The starting design is a three-helix minibinder of 93 residues that lies against its target, ribosome-binding factor A from Geobacter sp., mainly along its second helix. The structures and all effects on binding come from computer prediction, not from measurement.

Target sequence: MVKRSDKVGEEIHKIISELLIKGLKDPRIGFLTITGVKMTPDLRQATVYFTVHGSDEDKKNSEAGLNSAKGYIRKEIGQALKMRFVPEVLFKYDTSLDYGQHIESILKEIGATDDGEQS

Starting binder sequence: NEEEELEKLKEEIEEIFEKIQKVFEKIMKKAAKLGPPAEAEEEEAIDEMIKAMDLVVFFLEMYEKGISVRTSRRIRNALRKVLRRLERILRRL

Folding the sequences together gives this model.
Amino acid sequence: MVKRSDKVGEEIHKIISELLIKGLKDPRIGFLTITGVKMTPDLRQATVYFTVHGSDEDKKNSEAGLNSAKGYIRKEIGQALKMRFVPEVLFKYDTSLDYGQHIESILKEIGATDDGEQS
Amino acid sequence: NEEEELEKLKEEIEEIFEKIQKVFEKIMKKAAKLGPPAEAEEEEAIDEMIKAMDLVVFFLEMYEKGISVRTSRRIRNALRKVLRRLERILRRL
Repeated sequence: MVKRSDKVGEEIHKIISELLIKGLKDPRIGFLTITGVKMTPDLRQATVYFTVHGSDEDKKNSEAGLNSAKGYIRKEIGQALKMRFVPEVLFKYDTSLDYGQHIESILKEIGATDDGEQS
Repeated sequence: NEEEELEKLKEEIEEIFEKIQKVFEKIMKKAAKLGPPAEAEEEEAIDEMIKAMDLVVFFLEMYEKGISVRTSRRIRNALRKVLRRLERILRRL
């Protein structure tokens, strides 16, 4: 159960990220990324953390846009994961810098360094 | 100084990201026209674009709060690699 909830959370993170990329045209959803997904062990709730570059108004508009798309997002999650009971989705703005581990993993995967030139 | 270097890096990052968006848009338009034969290229491009978005949003938020030159250079270099990967995907289509 706990191990399954972590795996499902990772899959939901990927699904939502892909949906946002394909739907970058939504005027309410600003310059936004998903920083993490936490599942309850019973798989009934997914808390989706996001961050937005912009003003407080951009953050509010993005949250409103995500909430407006919640039904569509839940539909896509259910279809992709073939879940009988699709979890409730809650969007929370990520106020921390804890997603730095995610960024570091991306940088390592790409193989980027701080500068390519040798001194 | 560090503040001048960070400003230069911000400009570079924004410029590279603009190019990334343009190449990505071309890939998605071509993939839509080709349909199923381009599905692998489309998926690959989406994965690269997700990485670019994560890096740029993080950079821009940290720029306002304080980000090291070291991390900023790593992000710029990573975005250059993403751009090259997207350009290769586009050529395959």

The binder's second helix runs from the target's Glu18, Ile21 and Lys22, past Phe31, Thr33 and His53, to a target helix bearing Tyr99, Ile103, Leu107 and Ile110. The binder's third helix also meets that helix, while the first touches Ile21 and Phe31. Each design below changes the parent sequence, meaning the best binder so far, and is compared with it.

What does F58Y, in the binder's second helix, do? The design is expected to be a stronger binder, and it becomes the parent sequence. Tyr58 lies against the target's Tyr99 and Ile103, just as Phe58 does. The added hydroxyl may suit a partly exposed position, but the contacts do not explain the gain.

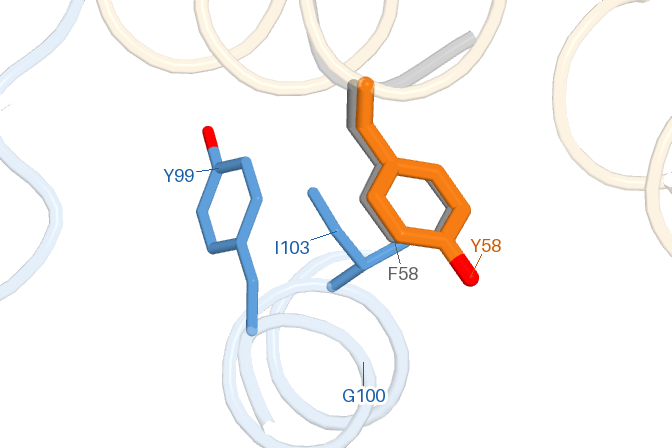
F58Y is shown beside the target's Tyr99, Gly100 and Ile103, with the old side chain gray, the new one orange and target residues blue. Here and below, any dashes link polar atoms that lie close in one sampled model; the text goes by what most predictions agree on, which may be fewer bonds.

How does the binder respond to M28K in its first helix together with V57Y in its second? The predicted effect is strongly negative, and neither change is kept. Met28 has no lasting contact with the target in the parent sequence, whereas Val57 rests on the target's Phe31 and Thr33. The changed binder cannot be placed reliably, and this design alone cannot separate the two changes.

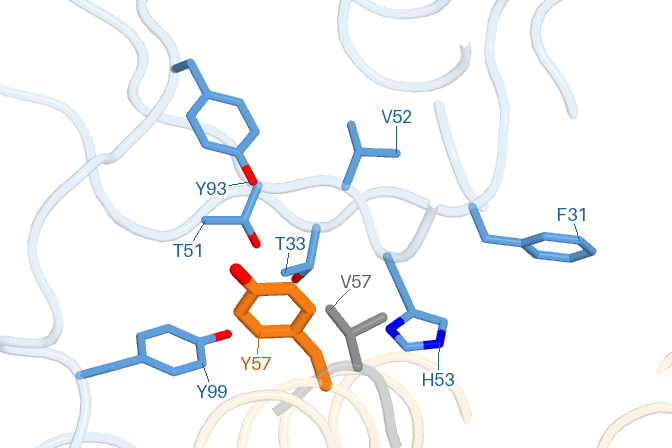
V57Y is shown with target residues including Phe31, Thr33, Thr51 and His53.

What follows from E61L, further along the second helix? This change is predicted to destabilize the complex and is dropped. The binder's Glu61 forms a hydrogen bond with the target's His53. Leucine still touches His53 and also reaches Thr51, but its side chain cannot hydrogen bond, and the added nonpolar contact apparently does not make up for that.

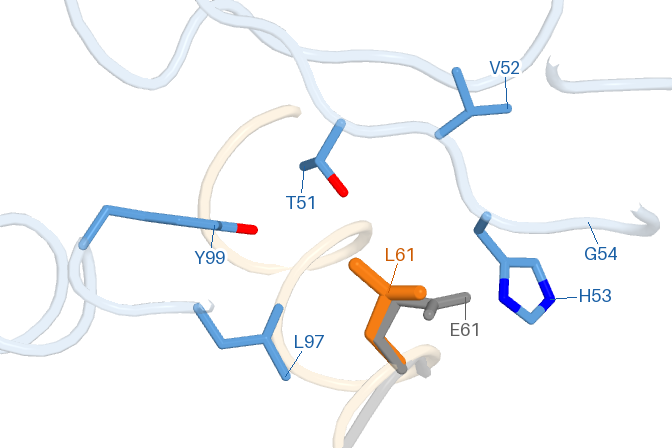
E61L is shown near the target's Thr51, His53 and Tyr99.

What happens with I46V, early in the second helix? Predicted binding stays about the same, so the parent sequence stands. Valine is one carbon smaller than isoleucine, yet it meets the same target residues, Glu18, Ile21 and Lys22. That carbon seems to contribute little.

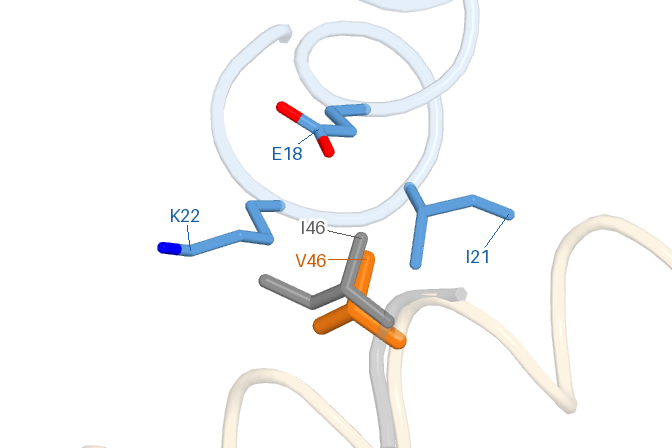
I46V is shown with the target's Glu18, Ile21 and Lys22.

What does V57Y do on its own? The design is expected to be a much weaker binder and is set aside. The valine's contact with the target's Phe31 and Thr33 gives way to a complex with no dependable arrangement. This change is therefore enough to account for the earlier result with M28K. A large ring probably does not fit where the helix lies close to the target's strands.

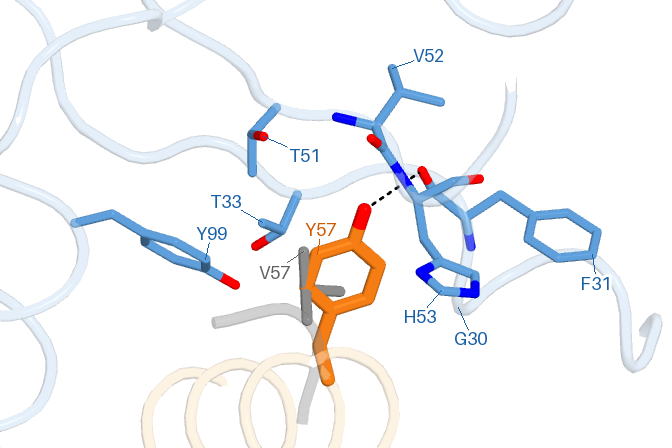
V57Y is shown among target residues including Phe31, Thr33, Val52 and Tyr99.

How does R85S, in the third helix, affect the complex? The predicted effect is roughly neutral, and the change is not adopted. The binder's Arg85 leans on the target's Ile110 and hydrogen bonds to its backbone, while the short serine makes no consistent contact. These interactions at the rim appear dispensable here, perhaps because water competes for them.

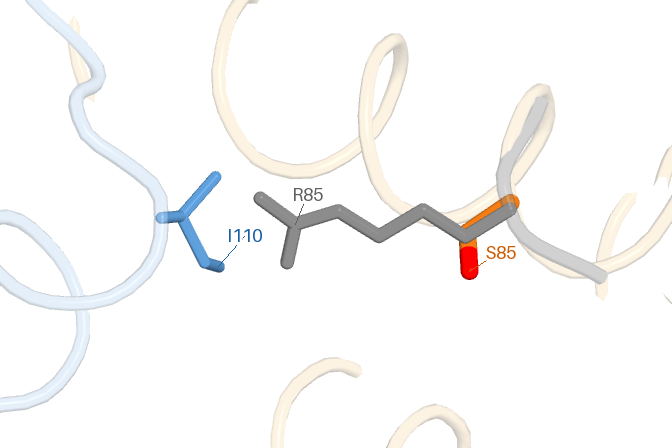
R85S is shown next to the target's Ile110.

What comes of L60Q, in the second helix? It is predicted to destabilize the complex severely and is discarded. The binder's Leu60 sits against the rings of the target's Phe31 and His53, but with glutamine the binder finds no well-defined position. Since the two side chains are similar in size, the likely cause is a polar amide replacing a hydrophobic surface.

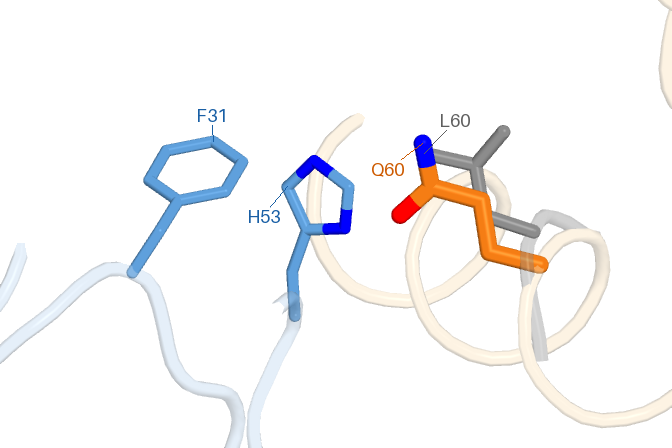
L60Q is shown with the target's Phe31 and His53.

What is the result of I75W, in the third helix? The predicted effect is negative, and Ile75 stays. The isoleucine only grazes the target's Leu107, whereas tryptophan presses against both Ile103 and Leu107. The binder's Arg85 gains a salt bridge to the target's Glu109, and its Arg73 loses touch with Asp114. The bulky ring may shift the helix, so more contact need not mean a better fit.

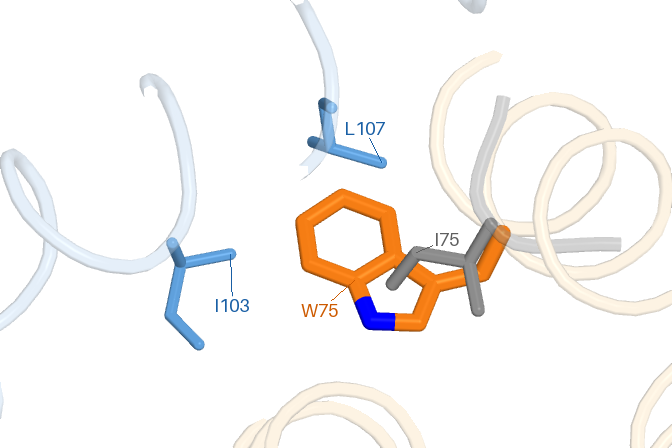
I75W is shown beside the target's Ile103 and Leu107.

How do V56M in the second helix and A78W in the third fare together? The design is expected to be a weaker binder, so both are left behind. Met56 keeps the valine's contact with the target's Phe31, and Trp78 adds Leu107 to the alanine's contact with Ile110. However, the binder's Lys51, Arg73 and Arg74 part from the target's Ile110, Asp114 and Thr113, respectively. Crowding by tryptophan is plausible, though neither change is tested alone.

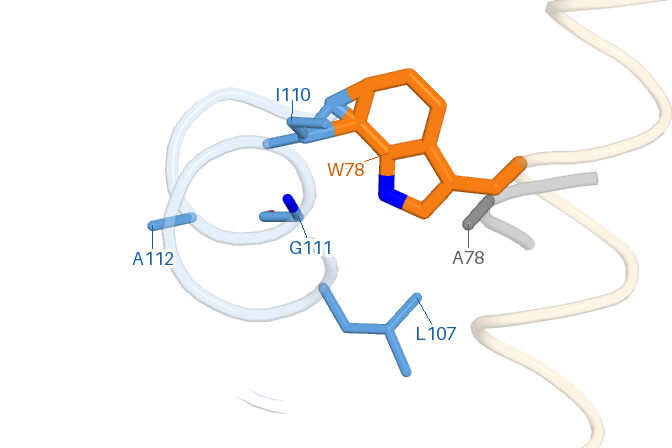
A78W is shown with the target's Leu107, Ile110, Gly111 and Ala112.

What about R76K with A78L, both in the third helix? The pair is predicted to destabilize the complex and is not retained. Lys76 lacks the salt bridge that arginine makes with the target's Asp115. Leu78 reaches the target's Leu107 as well as Ile110, but the binder's Leu55 loses Leu107, and Arg74 loses its salt bridge to the target's Glu104. The missing charge pairs, the extra bulk or both could be responsible.

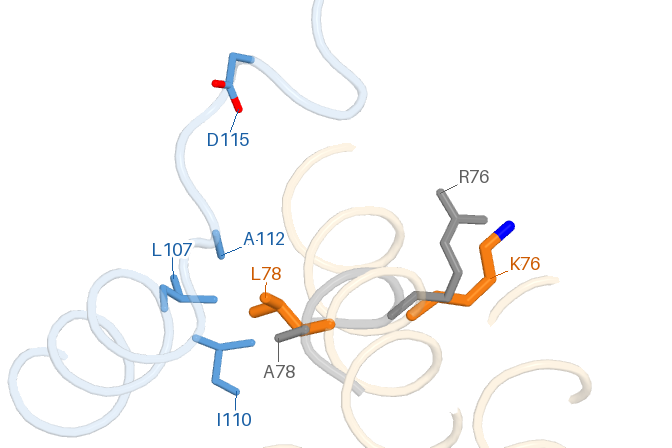
A78L and R76K are shown near the target's Leu107, Ile110 and Asp115.

What does Y58V do in the second helix? The predicted effect is positive, and this design becomes the parent sequence. Val58 keeps the contacts with the target's Tyr99 and Ile103 and adds His102. The binder's Asp54, Val57 and Glu61 gain contact with the target's His102, Leu32 and Tyr99, respectively, although Lys51 loses its salt bridge to the target's Glu109. Valine may let the helix settle closer. Size cannot be the whole explanation, since tyrosine is favored over the smaller phenylalanine.

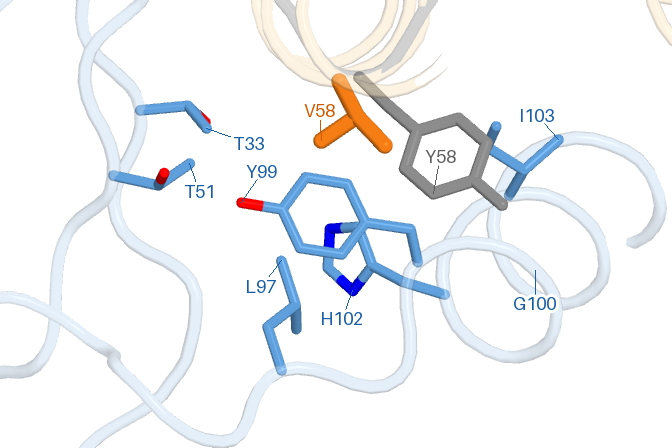
Y58V is shown among target residues including Tyr99, His102 and Ile103.

What happens when D47Y and V56K enter the second helix together? A weaker binder is expected, and the parent sequence remains. Tyr47 removes a negative charge near the target's Glu18, but it also trades a salt bridge with the target's Lys14 for simple contact. Lys56 still touches the target's Phe31, bringing a charge to a hydrophobic patch. Either change could carry the cost.

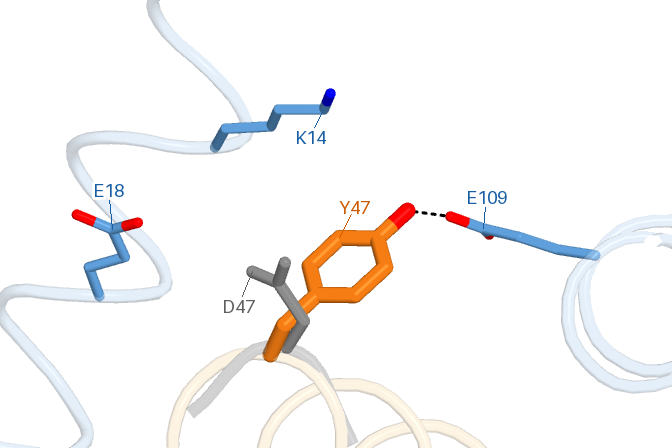
D47Y is shown with the target's Lys14, Glu18 and Glu109.

How does the second helix take V56F with V57F? The predicted effect is strongly negative, and neither is carried forward. Phe56 stays on the target's Phe31. Phe57 keeps Phe31, Thr33 and Thr51 and reaches Val52 and His53, but gives up Leu32, while the binder's Asp54 loses contact with the target's Thr33. The result echoes V57Y and suggests too little room for a ring at 57, though Phe56 may contribute.

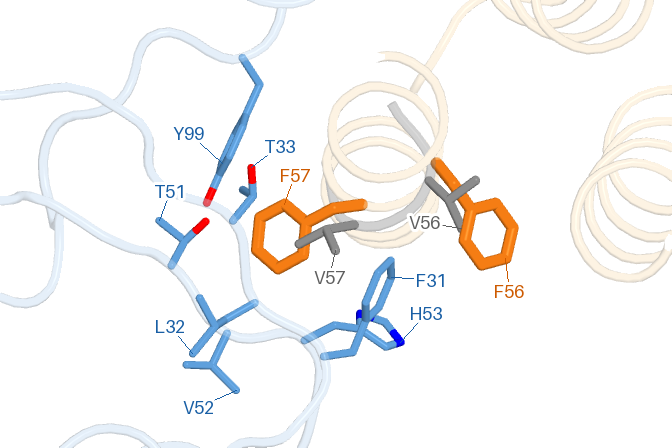
V57F and V56F are shown with target residues including Phe31, Leu32, Thr33 and His53.

What is the effect of R74K, in the third helix? Little difference in binding is predicted, and Arg74 stays. Lysine preserves both the salt bridge to the target's Glu104 and the contact with Leu107. Either long, positively charged side chain seems able to do this job.

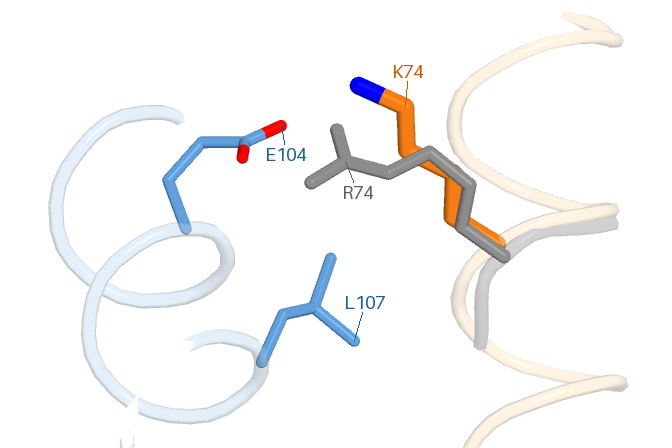
R74K is shown with the target's Glu104 and Leu107.

What do I46V and M53K do together in the second helix? They are predicted to stabilize the complex, and both enter the parent sequence. Val46 touches the target's Ile21 in addition to Glu18 and Lys22, and the binder's Glu42 gains a salt bridge to Lys22. Lys53 keeps the methionine's contact with the target's Phe31 and adds a hydrogen bond to the backbone of Leu32. The neutral result for I46V alone points toward M53K, but that comparison uses an earlier parent sequence, so the credit is uncertain.

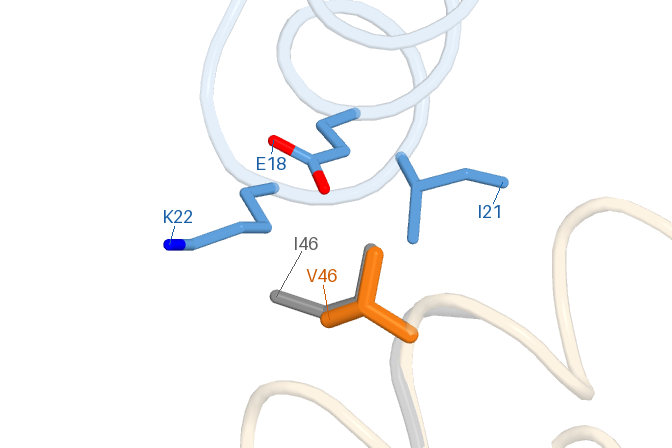
I46V is shown beside the target's Glu18, Ile21 and Lys22.

What follows from A78P with R88K, both in the third helix? The design is expected to be a far weaker binder and is dropped. Pro78 touches the target's Leu107 in place of Ile110, and Lys88 loses the arginine's faint contact with the target's Glu117. The binder's Leu55 and Arg74 both leave the target's Leu107, and Val58 leaves Tyr99. Proline lacks the backbone hydrogen that a helix needs, making distortion the likelier cause, although it is not tested alone.

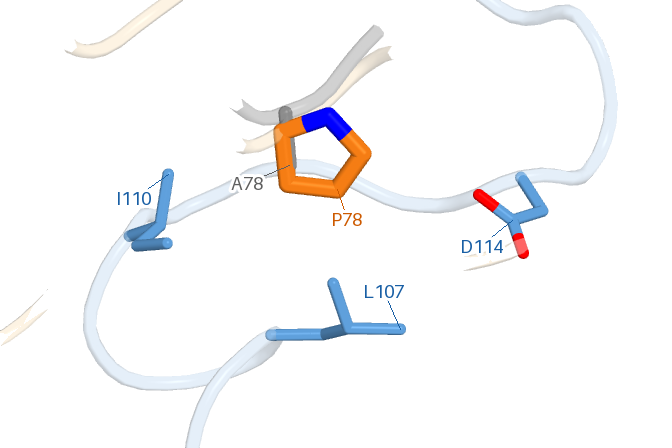
A78P is shown near the target's Leu107, Ile110 and Asp114.

The best design overall carries I46V, M53K and F58V relative to the start. It is expected to be a much stronger binder than the starting design, and its interface is predicted with confidence.

Final binder sequence: NEEEELEKLKEEIEEIFEKIQKVFEKIMKKAAKLGPPAEAEEEEAVDEMIKAKDLVVVFLEMYEKGISVRTSRRIRNALRKVLRRLERILRRL

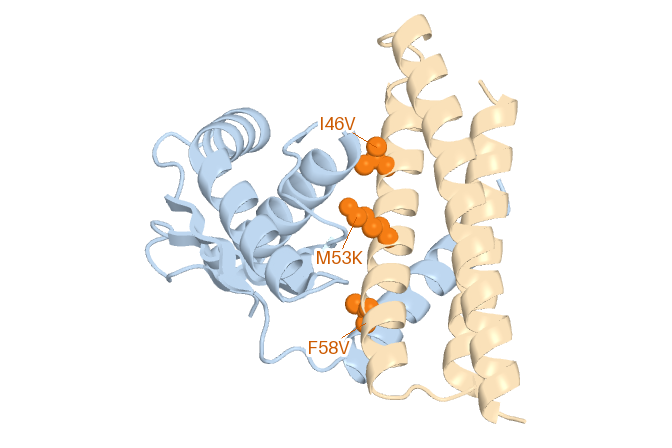
The final complex is shown with the target pale blue, the binder pale orange and the side chains that differ from the start as orange spheres.

Against this target, the predictions favor a close-fitting second helix with compact hydrophobic side chains at its center. The binder's Val57 covers the target's Phe31, Leu32 and Thr33, and Val58 meets Tyr99, His102 and Ile103. Position 60 favors nonpolar leucine over glutamine, while 61 favors glutamate, which can hydrogen bond to the target's His53. The best design also uses Lys53 to reach the target's Leu32 backbone and Val46 to meet Ile21. In the third helix, the binder's Ile75 and Ala78 suit the target's Ile103 and Ile110, and either arginine or lysine at 74 pairs with Glu104. The contacts of the binder's Arg85 appear optional.

The predictions argue most strongly against an aromatic ring at binder position 57, glutamine at 60 and, probably, proline within the third helix. They also disfavor tryptophan at 75, and every design with a larger residue at 56 or 78 is expected to bind more weakly, though always alongside another change. Adding bulk to reach more target residues tends to lower predicted binding here.